Biochemist: The target is ErfK/YbiS/YcfS/YnhG from Oceaniovalibus guishaninsula: MSRRDVAVRDDVAPNSIHIFPEYFCIYHITAPGQAREYHVAVGDQGRNLRGMTTIRRKEEWPSWTPTTNMIHREPDKYGPFAGGMAGGPDNPLGARALYLYRGNRDTMYRIHGTPQPWTIGRAVSSGCIRLTNDDIVDLYNATEIGTTVHSYL

The starting nanobody, numbered sequentially along its chain, is: QVQLVESGGGVVQTGDSLMLSCTVSGHTLRDSAMGWFRQTPRKQREFVAAIDWIFDRTIYGNSVKGRFTVSRDNAKNMVYLRMNSLKPEDTAVYFCAVGPPILLSSHEIEGYNYWGQGTQVTVSS

Computed backbone of the complex, before any changes:
């Protein structure tokens, strides 16, 4: 699915991001009454956050560290990366990542790319919110540190 | 998986009232817009009414404003369309639909991701 510009309510704050996991979509409000719609995959953690956060960190080709549970469940696959995986085409975070905070607290919730673009529009077994690398680059370039993000059920 | 099932359709006389129901399963209505649409065989699908939880608003198509009322019951995960003063022009298949509440297109098909199968309403002269 291609990203597209759509008409939205004009009482939603410009530059805010709105994540609807149940509809597999993100909306970035680009001007009053206008948004860019992105299609996403929703990981098992993609529904763990509700309410408002802010983007406090942005990374190009981010590094990634598997969780302790991932290593324990699949030690041959993830054990070599216990100290972290460098950014690159096989990295689960893909080309870009946006990191969501409440105040000074990292929520661990990420909007990010993926090496698996065929998963877009689906619920997937891992991660938070995935976009294609082309789409996350577009969103990344259009958003700034301090951008508010509203996550819905 | 999300499923929508309309019920309450039937054959009634001009001037009668009827209440349609839409039961939503596999999805909570709390963060959604819900719309009612109708379609006759020879015309485009027409917007009837919409309601959402997040923004607490209702919207009606011009042809039904003042006669139809949309409402919801969050505990039962149901949405209703009360249709009063029915006219032969209201004869159609009625569909319920849900989508994200942010879109201005809540009166258009593109604002909705999940659709029911429809229920027939026939209003005799």
């Amino acid at each position: 699915m291609s990203r597209r510009d759509v008409a939205v309510r004009d009482d939603v704050a410009p530059n805010s991001i709105h994540i609807f996991p149940e509809y597999f979509c993100i909306y970035h409000i680009t001007a009053p009454g206008q948004a860019r719609e992105y299609h996403v995959a929703v990981g098992d953690q993609g529904r763990n956050l509700r309410g408002m956060t802010t983007i406090r960190r942005k990374e190009e080709w981010p590094s990634w560290t598997p969780t302790t549970n991932m290593i324990h469940r699949e030690p041959d696959k993830y054990g070599p990366f216990a100290g972290g995986m460098a950014g690159g085409p096989d990295n689960p975070l893909g080309a870009r990542a946006l990191y969501l905070y409440r105040g000074n607290r990292d929520t661990m919730y990420r909007i990010h790319g993926t090496p698996q673009p065929w998963t877009i529009g689906r619920a997937v077994s891992s991660g938070c919110i995935r976009l294609t690398n082309d789409d996350i680059v577009d969103l990344y370039n259009a958003t700034e540190i301090g951008t508010t993000v509203h996550s819905y059920l | 998986q999300v499923q929508l099932v309309e019920s309450g359709g039937g054959v009634v006389q001009t001037g009668d009232s009827l209440m349609l129901s839409c039961t939503v399963s596999g999805h909570t209505l709390r963060d959604s817009a819900m719309g009612w649409f109708r379609q006759t065989p020879r015309k485009q699908r027409e917007f009837v009414a919409a309601i959402d939880w997040i923004f607490d608003r209702t919207i009606y198509g011009n042809s039904v404003k003042g006669r139809f009322t949309v409402s919801r019951d969050n505990a039962k995960n149901m949405v209703y369309l009360r249709m009063n003063s029915l006219k032969p022009e209201d004869t159609a298949v009625y569909f319920c639909a849900v989508g994200p509440p942010i879109l201005l297109s809540s009166h258009e098909i593109e604002g909705y991701n999940y659709w029911g199968q429809g229920t027939q309403v026939t209003v005799s002269s």

Structural biologist: All structures and binding changes here are computed predictions, not measurements.

Biochemist: What do T28→N, D31→Y, P101→A and N113→S do to the interaction?

Structural biologist: They are predicted to tighten it, so this candidate becomes the parent. In CDR1, D31 lies against target Y152 and L153. Tyrosine gives up a hydrogen bond to L153's backbone but also reaches target F20, plausibly suiting this hydrophobic patch. N28 grazes target E22, A101 loosens contact with F20, and S113 stays against target Y23. No swap earns the credit alone.

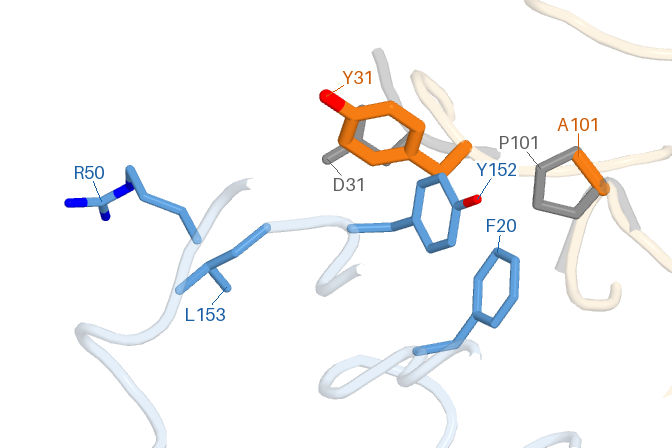
D31→Y and P101→A near target F20, Y152 and L153, with old side chains gray, new ones orange and target residues blue. Dashes in these pictures mark polar contacts in a single prediction; the text follows the consensus of the predictions, so the two can differ.

Biochemist: Can I order L104→T, E108→N and E110→D without losing binding?

Structural biologist: No, predicted binding drops sharply, and the candidate cannot be placed reliably. In the parent's CDR3, L104 brushes target R9, E108 has no steady partner, and E110 makes a backbone hydrogen bond to target R4. Those modest contacts don't explain the drop.

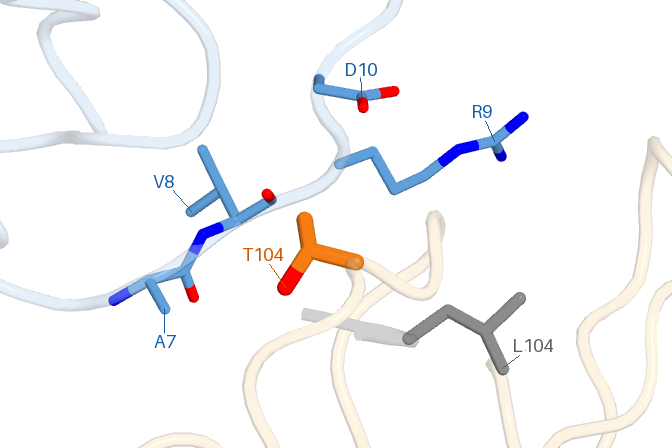
L104→T, overlaid on the parent's pose, beside target A7 through D10.

Biochemist: Would S105→Q with E110→D be worth keeping?

Structural biologist: Yes, modelled binding improves, giving a new parent. S105 hydrogen-bonds to target V8's backbone; the longer glutamine rests against target R9 instead, while binder F55 loses that contact. D110 preserves the bond to R4, so aspartate can be tolerated there.

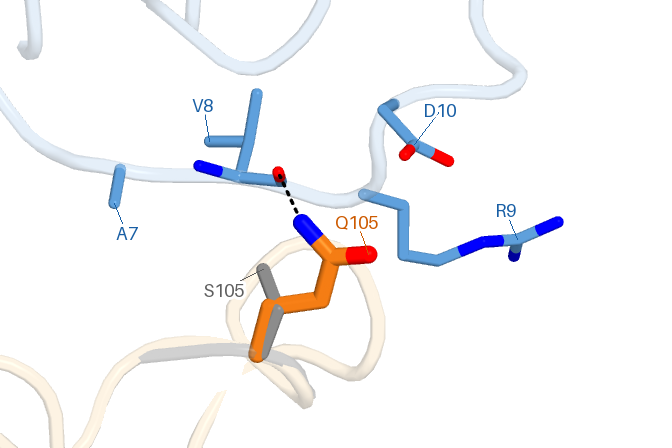
S105→Q beside target A7 through D10.

Biochemist: Suppose someone swaps in P100→Y, I102→R and Y114→I. An upgrade?

Structural biologist: No, a large predicted downgrade, with no trustworthy pose. The parent's P100 nestles against target F20, Y23 and Y27. Its I102 touches target V8, H18, F20 and Y27 and pairs backbones with R9, while Y114 leans on Y23. Adding bulk and charge to this largely nonpolar contact probably disrupts it.

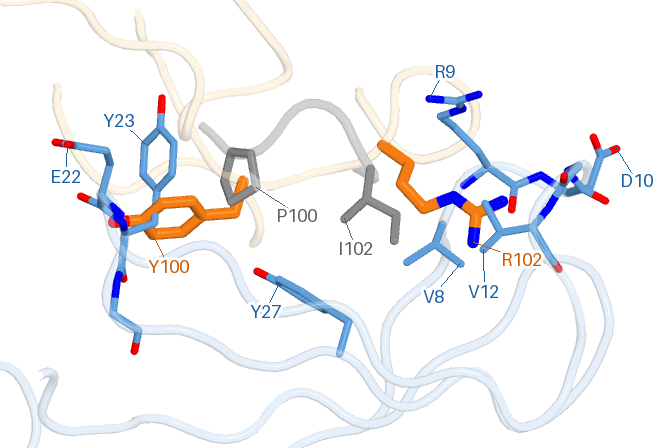
I102→R and P100→Y, overlaid on the parent's pose, near target V8, R9, Y23 and Y27.

Biochemist: How do H27→K, V98→F, P100→F and L103→F affect the interaction?

Structural biologist: They loosen it greatly in the prediction, leaving the pose uncertain. Binder H27 normally contacts target E22 and hydrogen-bonds to Y23, which V98 skims; P100 and L103 both meet target Y27. Three new rings may crowd this surface.

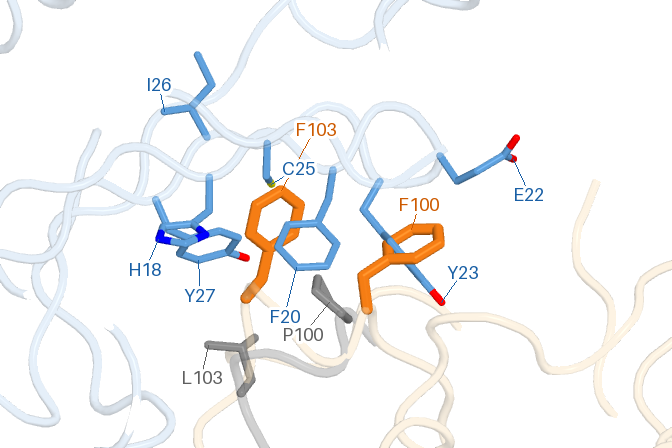
L103→F and P100→F, overlaid on the parent's pose, near target F20, Y23 and Y27.

Biochemist: Is it safe to order P100→R, I102→W and L103→M?

Structural biologist: No, expect much weaker binding; no convincing pose emerges. All three original residues gather around target Y27, and I infer that their compact nonpolar shapes are hard to replace together.

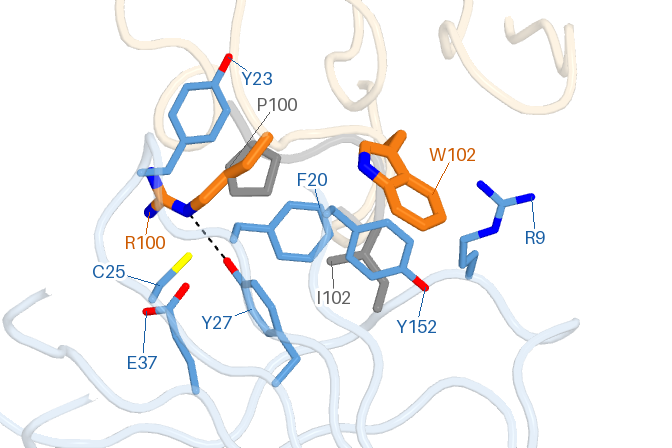
I102→W and P100→R near target R9, F20, Y23 and Y27.

Biochemist: Would Y31→Q, G99→S and Y114→F be worth adopting?

Structural biologist: No, computed binding declines steeply. Q31 keeps target F20 and Y152 but loses L153. S99 retains glycine's backbone bond to target Y23, and F114 still touches that ring. Binder H27 and N28 even gain bonds to target E22, so the contacts hardly explain so large a fall.

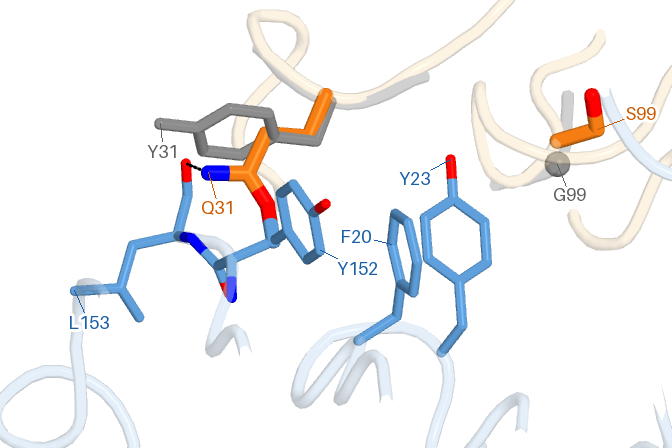
Y31→Q and G99→S near target F20, Y23, Y152 and L153.

Biochemist: Would G99→R, Q105→G, I109→P and G111→E be an upgrade?

Structural biologist: More of a wash, by prediction, so the parent stays. E111 turns a faint contact with target R4 into a salt bridge, R99 keeps the bond to Y23, and position 109 remains uninvolved. But G105 loses target R9, and binder R57 loses its salt bridge to target D11. Gains and losses may cancel.

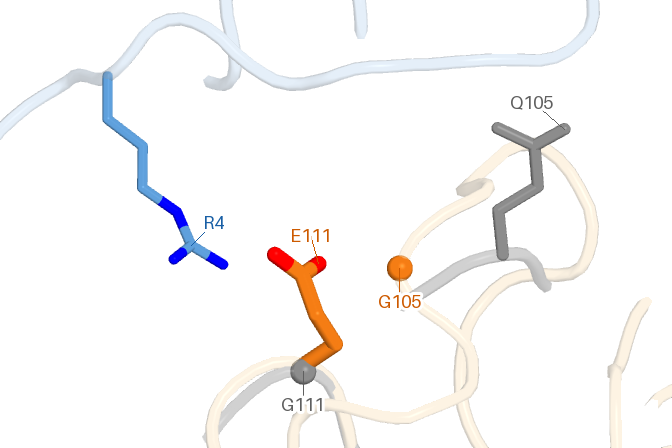
Q105→G and G111→E with target R4, the parent overlaid on the candidate's pose.

Biochemist: What do H27→Y, S32→W, P100→V and I102→W do?

Structural biologist: The modelled interaction loosens drastically, without a dependable pose. The parent's H27 and S32 both hydrogen-bond to target Y23. Larger rings could spoil that arrangement, though the P100 and I102 contacts are at stake too.

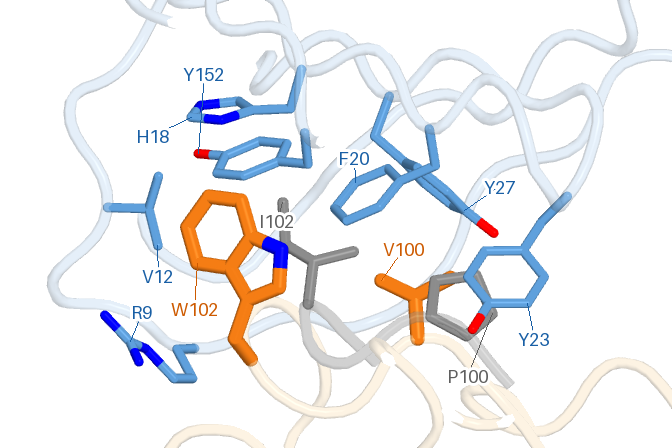
I102→W and P100→V near target H18, F20, Y23 and Y27.

Biochemist: Can I order R57→D, V98→M, P100→F and I102→M without worry?

Structural biologist: No, binding likely drops a long way. In CDR2, D57 turns repulsion from target R9 into a salt bridge, but trades attraction to target D11 for repulsion. F100 adds target C25 and M102 adds packing on R9. Meanwhile, binder residues 98, 99 and 113 let go of Y23, and D110 releases R4. Extra local contact apparently comes at a cost elsewhere.

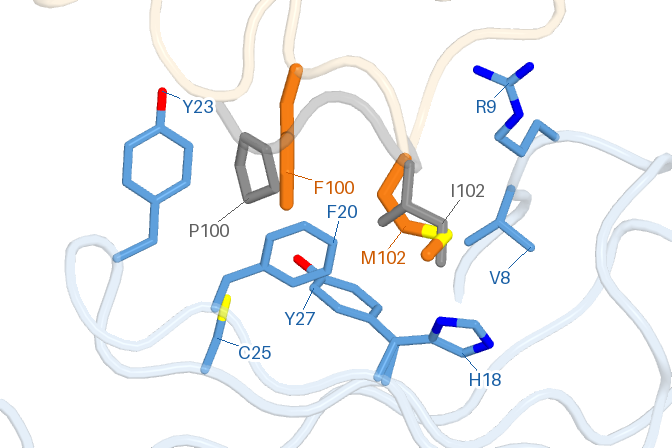
I102→M and P100→F near target R9, F20, Y23, C25 and Y27.

Biochemist: If H27→Y, G99→M and L103→W went in, would you keep them?

Structural biologist: No, predicted binding is far poorer and the pose unresolved. The parent's H27 and G99 bond to target Y23, and its L103 rests on target Y27. The bigger rings may fit badly, but I can't separate their effects.

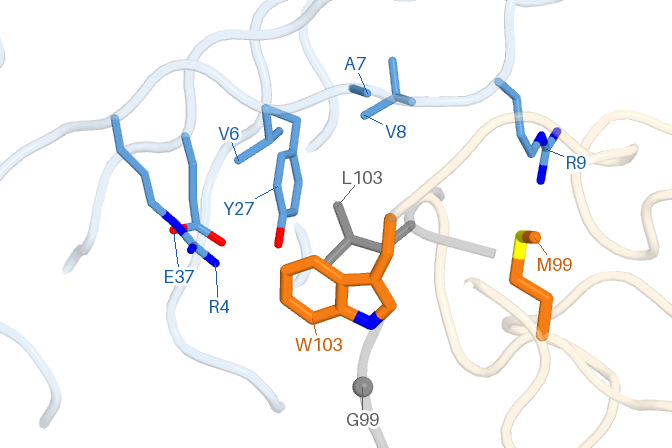
L103→W and G99→M near target V6, V8 and Y27.

Biochemist: Suppose we take G99→M, L104→T and G111→L. An upgrade?

Structural biologist: Yes, a predicted upgrade, and the new parent. Where L104 has no steady contact, T104 pairs backbones with target A7 and lies against V8 and R9. Threonine favors extended backbones, which may help here. M99 keeps the bond to Y23, L111 grazes target R4 and V6, and Q105 shifts from R9 to A7. Both M99 and T104 appear in much weaker candidates too, so their companions matter.

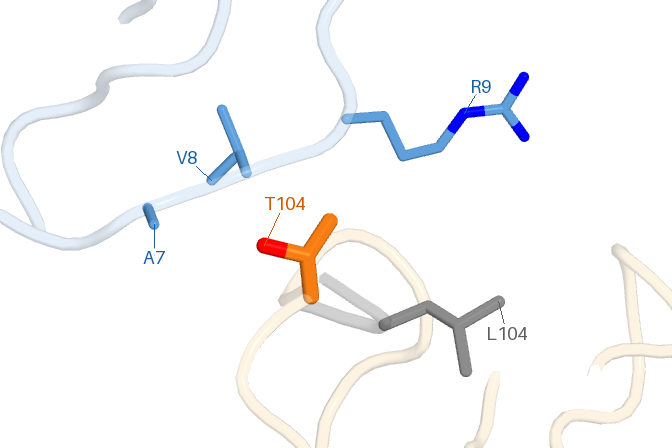
L104→T beside target A7, V8 and R9.

Biochemist: What happens to the interaction with P100→L, I102→Q and T104→L?

Structural biologist: It is predicted to loosen severely, with no credible pose. These swaps remove proline's rigid ring from the target's aromatic patch, put a polar amide in isoleucine's hydrophobic site, and replace the threonine beside target A7. Earlier parents tolerate L104, so I suspect the other two.

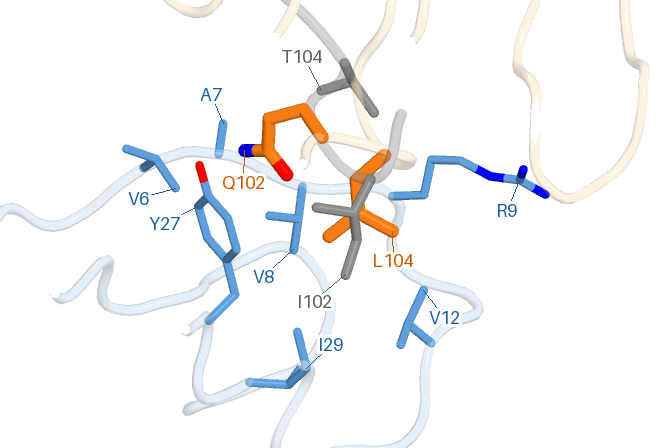
I102→Q and T104→L near target A7, V8, R9 and Y27.

Biochemist: Can I order Y31→D, L103→V, D110→E and Y114→F and retain binding?

Structural biologist: No, it likely drops. D31 keeps only target Y152, losing F20 and L153. The shorter V103 holds target Y27 but misses V6. F114 lacks the hydroxyl and loses the bond to target E22's backbone, while E110 still bonds to R4. Several small losses probably add up.

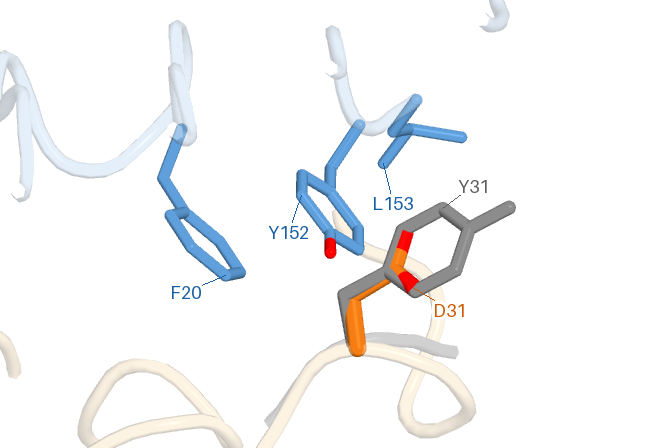
Y31→D near target F20, Y152 and L153.

Biochemist: Would M34→V, I54→S, D56→G and R57→S be worth keeping?

Structural biologist: Yes, predicted binding improves, and all are kept. Of the old residues, only I54 even brushes the target, at R9. None of the replacements makes steady contact, and binder F55 loses R9. The contacts don't explain this gain.

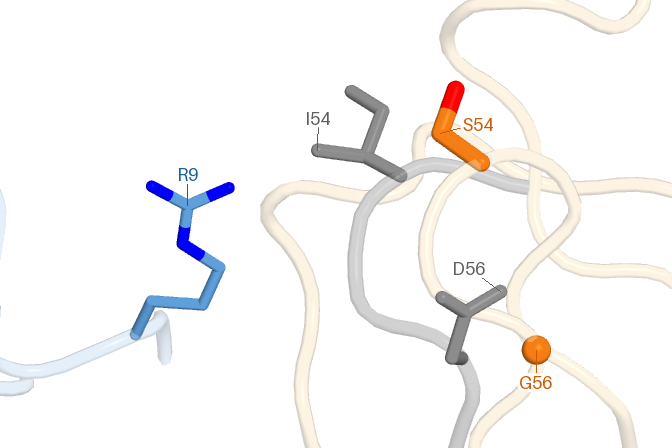
I54→S and D56→G near target R9.

Biochemist: Which design comes out best overall?

Structural biologist: That one, with a confidently modelled interface and far better predicted binding than the start: QVQLVESGGGVVQTGDSLMLSCTVSGHNLRYSAVGWFRQTPRKQREFVAAIDWSFGSTIYGNSVKGRFTVSRDNAKNMVYLRMNSLKPEDTAVYFCAVMPAILTQSHEIDLYSYWGQGTQVTVSS

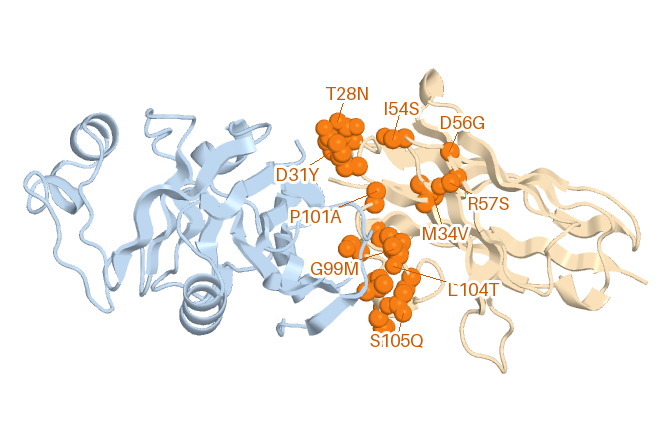
The final complex, target pale blue and binder pale orange, with side chains changed from the start as orange spheres.

Biochemist: So what does this target want?

Structural biologist: The predictions favor compact nonpolar CDR3 residues, P100, I102 and L103, against the patch formed by target V6, V8, H18, F20, Y23 and Y27. They favor backbone pairing from binder I102 and T104 to target R9 and A7. Around target Y23, they retain hydrogen bonds from binder H27, S32 and the backbone at 99, with Y114 packed alongside. A broad aromatic side chain, binder Y31, covers target F20, Y152 and L153.

Avoid bulky or polar replacements at binder 100 and 102, and aromatics at 103: every candidate carrying one fares far worse, though always alongside other swaps. And don't count on added salt bridges to target R4 or R9, since neither candidate gaining them improves predicted binding.